Designing a nanobody against dihydroneopterin aldolase

The target is dihydroneopterin aldolase, a folate biosynthesis enzyme, from a Chitinophagaceae bacterium.

Target sequence: MVTIRLDQVRLHGLHGVYVGEPLVGGDFEVSLDVTYEDKGINFTNLSDTISYVDLYGIVQQRMNIVTPLLEKIAKDILDEIGSKYPHAIRAGISIIKLQPPVIQFHGRLGVTMLREY

Starting nanobody (VHH) sequence: QVQLVESGGGVVQAGGSLRLSCAASGSTSSIGVMAWYRQAPGNVRRLVAAIEVEDGSPNYEDSVRGRFTISRDNAENTVSLQMNSLKPEDTAIYYCNVAPRRIRGDDFRSSWGQGTQVTVSS

This is the structural model for those sequences.
Amino acid sequence: MVTIRLDQVRLHGLHGVYVGEPLVGGDFEVSLDVTYEDKGINFTNLSDTISYVDLYGIVQQRMNIVTPLLEKIAKDILDEIGSKYPHAIRAGISIIKLQPPVIQFHGRLGVTMLREY
Amino acid sequence: QVQLVESGGGVVQAGGSLRLSCAASGSTSSIGVMAWYRQAPGNVRRLVAAIEVEDGSPNYEDSVRGRFTISRDNAENTVSLQMNSLKPEDTAIYYCNVAPRRIRGDDFRSSWGQGTQVTVSS
């Protein structure tokens, strides 16, 4: 099996439930992995793999739409991947808000979602 | 610019109901999310409920789930919050808020209304 990864991609967004400010923008860190079977694949053509440039485009486009629940973003991305890459067997996504506006909180908050196709 | 006017606050006994309304005017075509927040004395403003304009998907804070219902009237750019089974801890100033659909490519800034007081007595 082969796994293609986007690791800790930084994107700006206005997502997630939060305390205080109206529409406090923030930085997000998105990681995505997609696993497919390599059953006798020789990797001689670009179509033999899943393009991580295309995976980044999927993530970037969806993160540009303001969404209250991070879980909905994660679900929509994993649904699109399953639709676009019918040979994918599983994917995982992590969406983390880097400096969440939570009083006295000094960590990172987010969601992780796993999908088997 | 989007202007917001809230209404429907008041004083009610525990167990009662109120309906808040928020009318949006101005540059409303790029609104993607409409929401209600509340602020109790000495606390920060917290999300109560939000609704996505495109598909009507609601989201609720856990303490109001099952008691409050957010809804939107597309024709009038009005968002409402039906509040049932009110408790004293629901006492707060309630604020309407809107967010753009897209982070880039939309031209308006988020805005708030002036707030409407809800007081729930024992």
């Amino acid at each position: 099996m082969v796994t293609i990864r986007l690791d800790q991609v930084r994107l700006h967004g206005l997502h997630g439930v939060y305390v205080g400010e109206p529409l406090v923008g923030g930085d997000f860190e998105v990681s995505l992995d997609v696993t497919y079977e390599d059953k006798g694949i020789n990797f001689t053509n670009l179509s033999d793999t899943i393009s991580y440039v295309d995976l980044y485009g999927i993530v970037q486009q969806r993160m540009n739409i303001v969404t209250p629940l991070l879980e909905k973003i994660a679900k929509d991305i994993l649904d699109e991947i399953g639709s676009k890459y019918p040979h994918a067997i599983r994917a995982g996504i992590s969406i983390i808000k880097l400096q969440p506006p939570v009083i006295q909180f000094h960590g990172r908050l987010g969601v992780t979602m796993l999908r088997e196709y | 610019q989007v202007q917001l006017v809230e209404s429907g606050g008041g004083v009610v006994q525990a167990g009662g109901s109120l309906r808040l309304s928020c009318a949006a005017s101005g540059s409303t075509s790029s609104i993607g999310v409409m929401a209600w927040y509340r602020q109790a004395p000495g606390n920060v403003r917290r999300l109560v409920a939000a609704i996505e304009v495109e598909d009507g998907s609601p989201n609720y804070e856990d303490s109001v789930r099952g008691r409050f219902t957010i809804s939107r009237d597309n024709a009038e750019n009005t968002v409402s919050l039906q509040m049932n089974s009110l408790k004293p801890e629901d006492t707060a100033i309630y604020y309407c808020n809107v967010a753009p659909r897209r982070i880039r490519g939309d031209d308006f800034r988020s805005s708030w209304g002036q707030g409407t007081q809800v007081t729930v007595s024992s």

The site is mostly loops, within target stretches H12 to L23 and M63 to K72. Numbering runs sequentially along each chain, with no antibody scheme. At the start, the binder's CDR3 lies along target N64 and V66, CDR2 meets target P68 and K72, and the framework touches target V17, V19 and G20.

Nothing here is measured: all structures and outcomes are computed predictions. Each variant is made from and compared with the parent, the best design so far.

1. Problem: Following R101->Y/R102->Y/I103->V, how does binding compare with the parent's? Solution: It is predicted to be far worse. In the parent, R101 and I103 form backbone hydrogen bonds with target V66 and N64, respectively, while R102 only grazes the surface. The variant cannot be placed reliably, so its contacts offer no explanation.

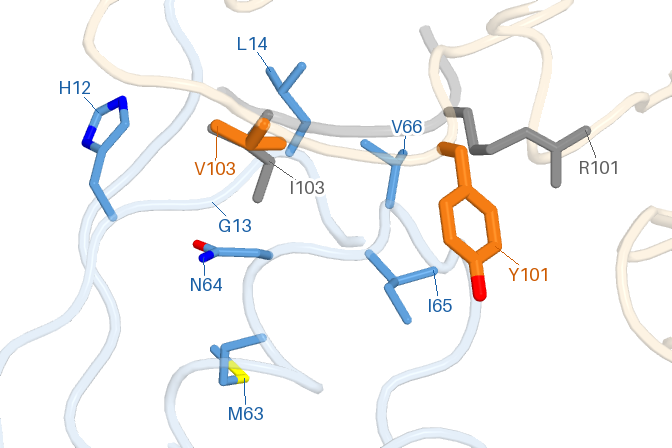
I103->V and R101->Y near target L14, N64 and V66, with old side chains gray, new ones orange and target residues blue. Dashes in these pictures mark polar contacts in a single prediction; the description keeps to bonds found in a majority of the models.

2. Problem: Consider N97->Q/A99->L/I103->V. Does it raise, lower or preserve binding? Solution: It raises predicted binding greatly, and this variant becomes the parent. Where A99 meets only target L23, leucine also reaches target V17 and V66, plausibly filling a hydrophobic gap. V103 keeps the backbone bond to target N64 and trades target L14 for H12, while binder P100 picks up that leucine. Q97 makes no lasting contact. None of the mutations is tested alone, so the credit stays with the set.

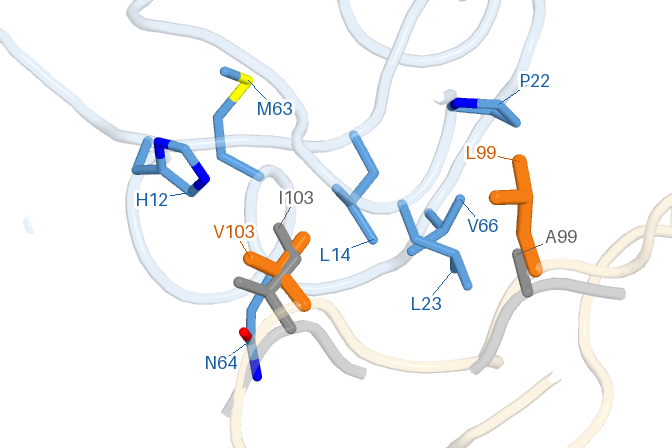
I103->V and A99->L near target H12, L14, L23 and V66.

3. Problem: Is binding increased, decreased or unchanged by N59->V/R101->Y/R104->N? Solution: It is predicted to be about unchanged, so the parent stays. V59 rests against target L69, Y101 adds packing with target I65, and N104 adds a hydrogen bond to target N64. Extra contacts do not automatically make a better design.

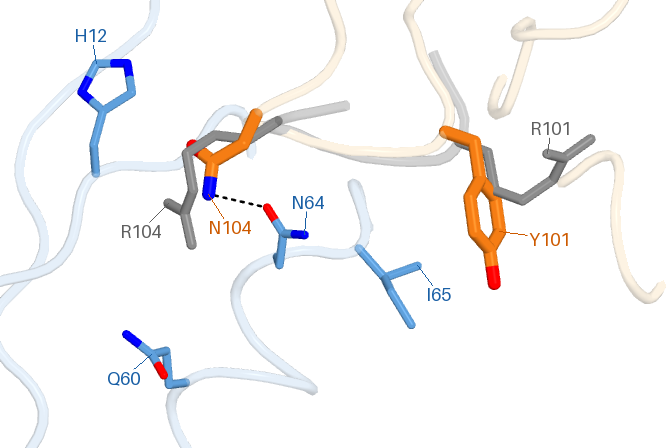
R101->Y and R104->N beside target N64 and I65.

4. Problem: Can I order N59->V/R102->Y/R104->N without worrying about losing binding? Solution: As far as the prediction goes, yes: binding should hold steady, though the parent is kept. Y102 lies against target N64 and I65, which arginine only brushes. V59 again meets target L69, and N104 both bonds and packs with target N64, without a clear net benefit.

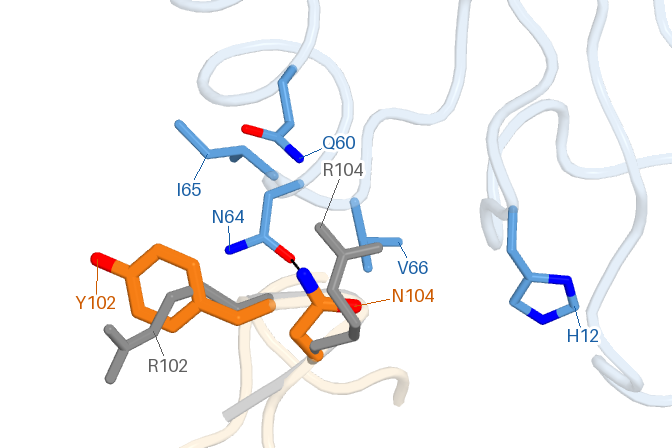
R102->Y and R104->N beside target N64, I65 and V66.

5. Problem: Following R101->Y/R102->Y/R104->N, how does the binder compare with the parent? Solution: It is predicted to bind better and becomes the new parent. Both tyrosines pack against target I65, and Y102 also covers target N64, to which N104 and V103 gain hydrogen bonds. Aromatic rings probably suit the nonpolar isoleucine better than charged arginines do. The advantage over variants 3 and 4 could come from pairing the tyrosines, keeping binder N59, or both.

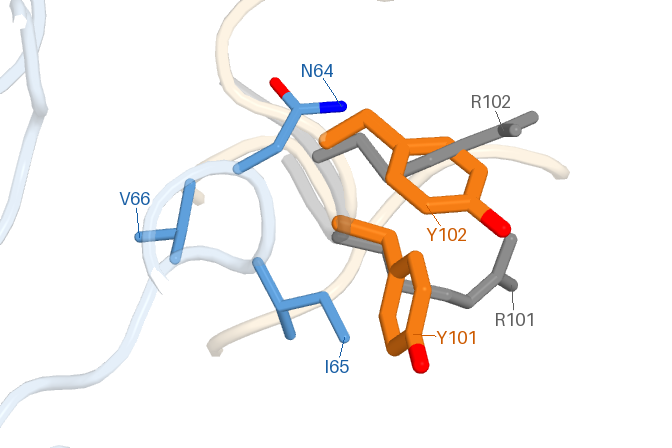
R101->Y and R102->Y along target N64, I65 and V66.

6. Problem: Consider N59->M/Y101->I/S110->L. Does it raise, lower or preserve binding? Solution: It lowers predicted binding sharply. The parent sets N59 against target P68 and Y101 against target I65, with S110 just reaching target L23. Losing the ring or crowding the edges might matter, but no dependable pose emerges to distinguish these possibilities.

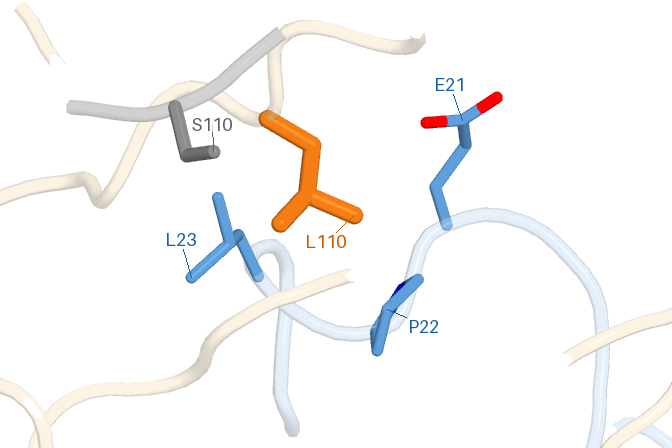
S110->L overlaid on the parent's pose, near target E21, P22 and L23.

7. Problem: How would you classify binding after Y102->R/V103->I/S110->A: increased, decreased or unchanged? Solution: Greatly decreased in the prediction, with the binder's placement uncertain. Positions 102 and 103 revert to their starting residues. This removes the tyrosine lying on target N64 and I65 and enlarges the valine beside target H12 and G13, either of which could unsettle CDR3.

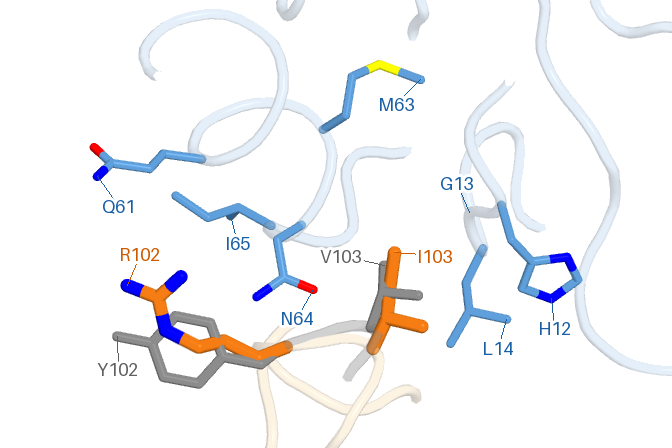
V103->I and Y102->R near target H12, G13, N64 and I65.

8. Problem: Can I order V33->I/D55->E/V98->K without risking binding? Solution: No, binding is expected to drop steeply. In the parent, V33 touches target P68, D55 forms a salt bridge with target K72, and V98 skims target L23. Two mutations lengthen side chains already in contact and the third adds a charge, but without a trustworthy pose the cause remains open.

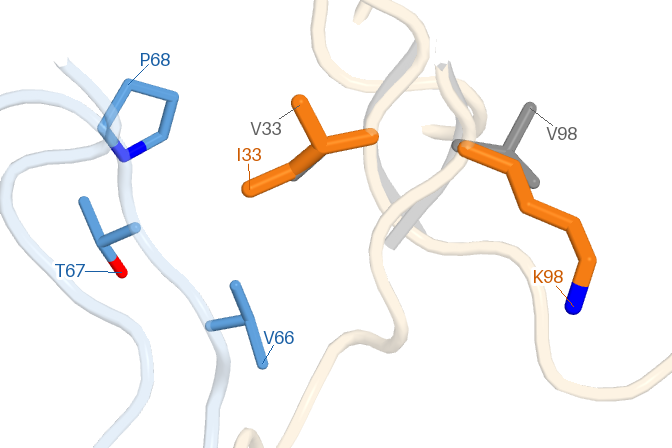
V33->I and V98->K overlaid on the parent's pose, near target V66, T67 and P68.

9. Problem: Following V98->N/V103->I/S110->G, how does binding compare with the parent's? Solution: It is modelled as far worse, and no convincing complex forms. V98 and S110 hardly reach target L23, whereas V103 sits against target H12, G13 and N64. Isoleucine is a suspect shared with variant 7, although the other mutations could alter the loop's shape.

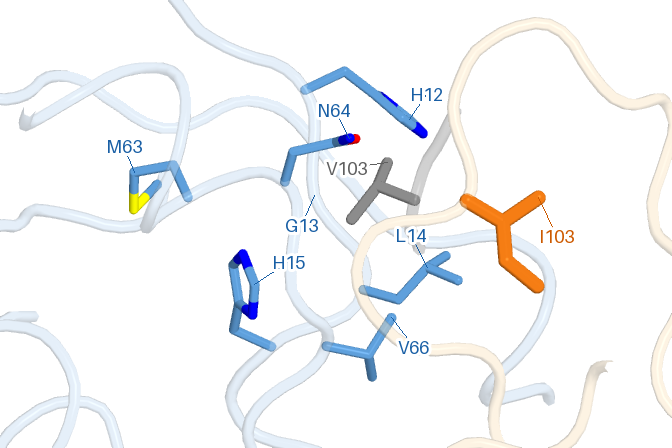
V103->I overlaid on the parent's pose, near target H12, G13 and N64.

10. Problem: Consider E52->D/L99->V/P100->W. Does it raise, lower or preserve binding? Solution: It lowers computed binding greatly, leaving the pose unresolved. The parent's E52 pairs with target K72, L99 spans target V17, P22, L23 and V66, and P100 meets target L14. Shorter side chains at 52 and 99 may fall short of their partners, while tryptophan replaces proline's rigidity with bulk.

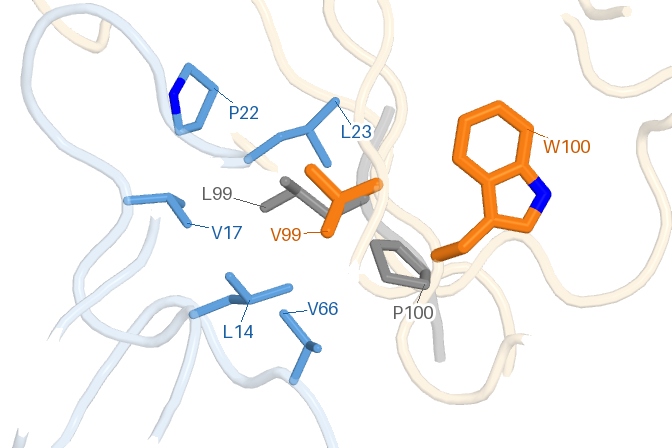
L99->V and P100->W overlaid on the parent's pose, near target L14, V17, L23 and V66.

11. Problem: Is binding increased, decreased or unchanged by D55->W/V98->F/V103->Q? Solution: Predicted binding is much decreased. Q103 gains hydrogen bonds to the backbone of target H12, L14 and M63, but the binder shifts, and neither W55 nor F98 finds a stable contact. Both salt bridges to target K72 disappear, along with framework contacts to target G20 and V17. These losses appear to outweigh the new bonds.

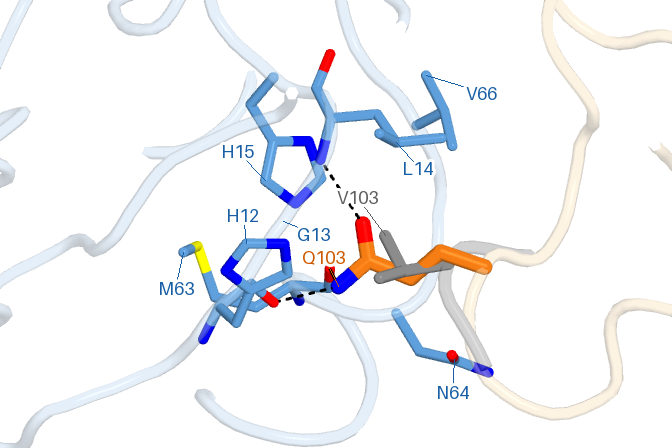
V103->Q among target H12, L14, M63 and N64.

12. Problem: Can I order A50->W/P100->F/N104->L and expect to keep binding? Solution: No, a large drop is predicted. Compact A50 and P100 already touch target P68 and L14, respectively, so large rings may not fit. Leucine also cannot supply asparagine's side-chain hydrogen bond to target N64. These are inferences from the parent, since the variant's placement is unreliable.

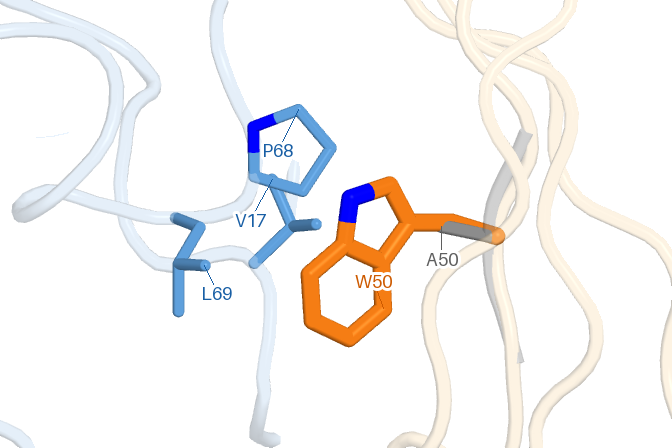
A50->W overlaid on the parent's pose, near target V17, P68 and L69.

13. Problem: Following L99->F/Y101->R/N104->R, how does the binder compare with the parent? Solution: It is predicted to bind worse. F99 keeps target V17 and P22 but loses target L23 and V66, suggesting that a flat ring fits this patch less well than leucine. The arginines preserve the backbone bonds but give up position 101's packing with target I65 and position 104's additional contacts with target N64. Binder N59 gains a contact with target L69.

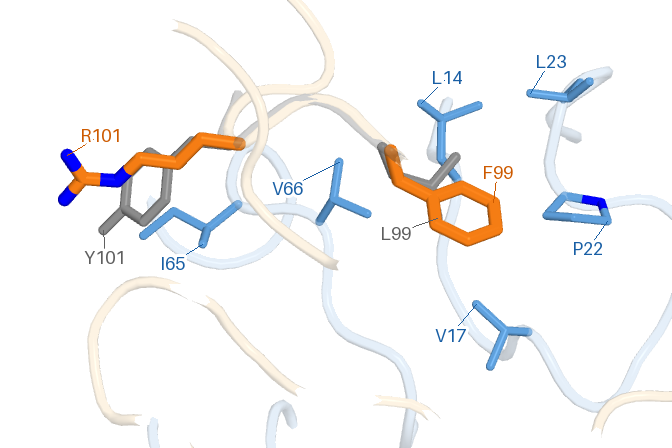
L99->F and Y101->R near target V17, P22, L23, I65 and V66.

14. Problem: Consider S57->G/V103->L/N104->Y. Does it raise, lower or preserve binding? Solution: It lowers modelled binding severely, with no well-defined pose. Glycine removes the hydroxyl that bonds to target K72, and tyrosine replaces the amide that bonds to target N64. Leucine may also fit poorly where V103 meets target H12 and G13.

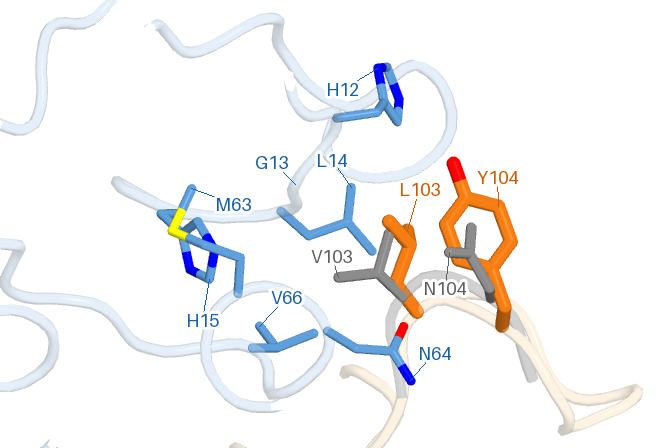
V103->L and N104->Y near target H12, G13 and N64.

15. Problem: Would you classify binding after V33->M/N104->Y/S110->Y as increased, decreased or unchanged? Solution: Strongly decreased, by prediction. M33 still meets target P68 and Y110 remains peripheral, but Y104 loses the hydrogen bonds to target N64. Elsewhere, binder Y37, L47 and E52 lose their packing with target P22, V17 and P68, respectively, so the disturbance extends beyond the mutated positions.

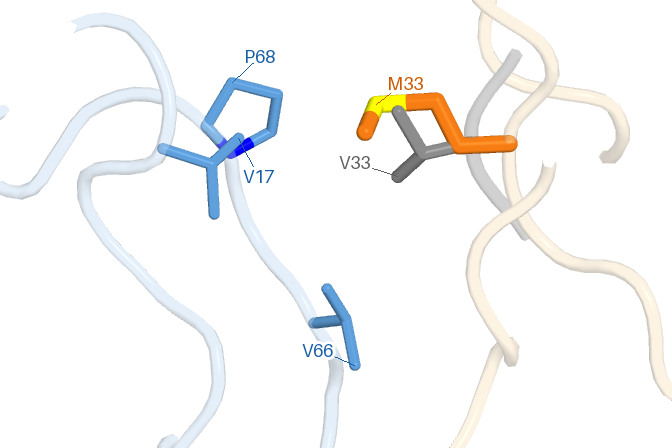
V33->M near target V17, V66 and P68.

16. Problem: Can I order Y101->R/Y102->L/N104->D without worrying about binding? Solution: No, it is expected to fall a long way. Both rings against target I65 are removed, and the neutral amide facing target N64 becomes a charged carboxylate that cannot donate a hydrogen bond. With no credible pose, the contacts cannot show which matters most.

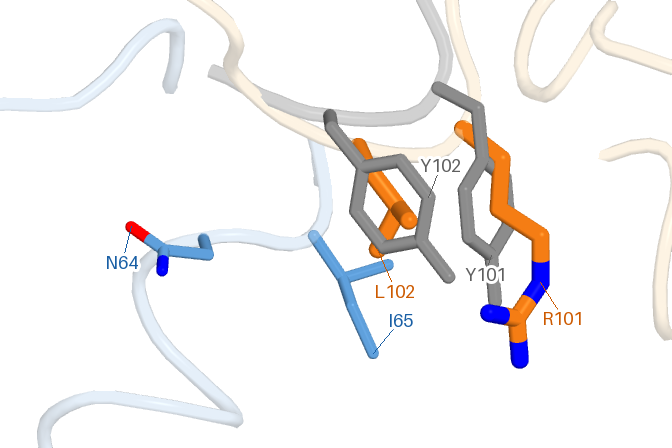
Y102->L and Y101->R beside target N64 and I65.

17. Problem: Following Y102->A/V103->L/S110->F, how does binding compare with the parent's? Solution: It is computed to be far worse, and the arrangement is uncertain. Alanine is probably too short to replace Y102 against target N64 and I65. Leucine at 103 recurs from variant 14, again alongside other mutations that could explain the loss.

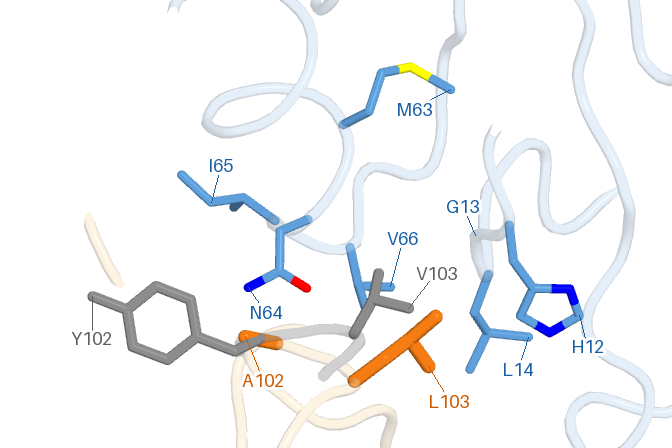
V103->L and Y102->A near target H12, G13, N64 and I65.

18. Problem: Consider D55->N/L99->F/Y102->H. Does it raise, lower or preserve binding? Solution: It lowers predicted binding greatly. Neutral N55 loses the salt bridge to target K72, F99 retains only target L23, and H102 keeps target N64 but loses I65. Binder S57 and R45 also lose their bonds to target K72 and G20, and a new contact between binder N59 and target L69 evidently does not compensate.

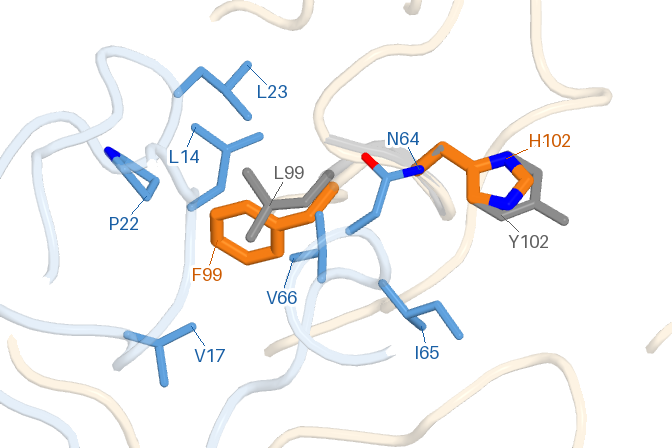
L99->F and Y102->H near target V17, L23, N64 and I65.

19. Problem: Is binding increased, decreased or unchanged by D55->E/P100->L/Y101->K? Solution: Heavily decreased in the prediction, with no reliable complex to inspect. Glutamate keeps the charge facing target K72 but changes its reach, leucine removes the rigid proline at target L14, and lysine replaces the ring at target I65. Any of these could contribute.

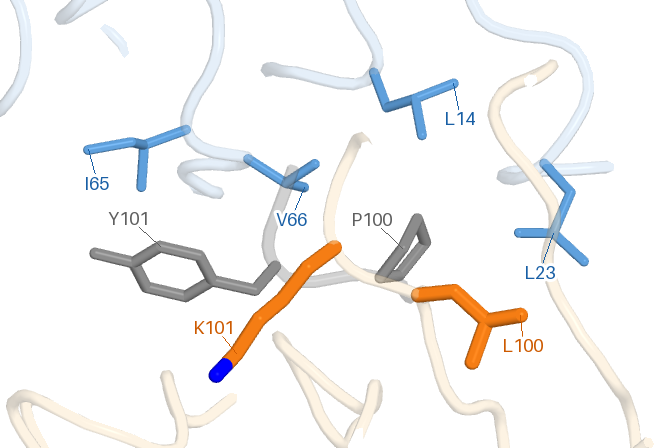
Y101->K and P100->L overlaid on the parent's pose, near target L14, I65 and V66.

The best design overall is variant 5, carrying N97->Q/A99->L/R101->Y/R102->Y/I103->V/R104->N. It is predicted to bind far better than the start, with moderate confidence in its interface.

Final sequence: QVQLVESGGGVVQAGGSLRLSCAASGSTSSIGVMAWYRQAPGNVRRLVAAIEVEDGSPNYEDSVRGRFTISRDNAENTVSLQMNSLKPEDTAIYYCQVLPYYVNGDDFRSSWGQGTQVTVSS

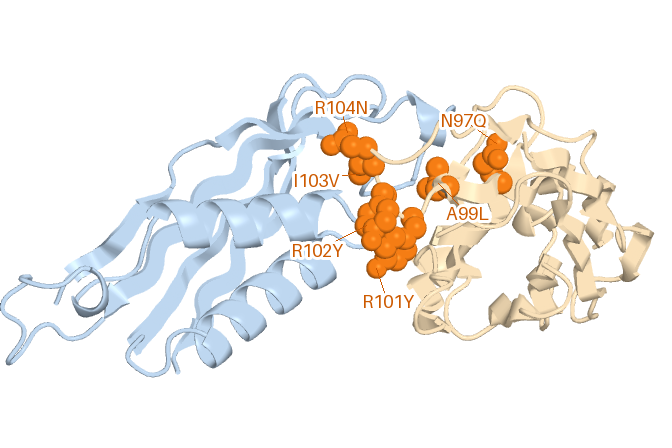
The final complex, with the target pale blue, the binder pale orange and side chains that differ from the start as orange spheres.

The predictions favor a CDR3 that combines backbone bonds to target N64 and V66 with closely fitted side chains. L99 covers the hydrophobic patch of target V17, P22, L23 and V66, and P100 meets target L14. Tyrosines at 101 and 102 cover target I65, a compact valine at 103 sits by target H12 and G13, and asparagine at 104 bonds to target N64. Context matters: all the mutations of variant 1 appear in the best design, yet that trio alone fares far worse than the start.

Outside CDR3, the predictions favor keeping acidic E52 and D55 and polar S57 around target K72, small V33 and A50 against target P68, and framework Y37, R45, L47 and W112 along target V17 to P22. They disfavor combinations that remove the charge at 55, enlarge 50, 99, 100 or 103, or strip away the tyrosines. Because every variant changes several residues, these preferences apply most securely to the combinations tried.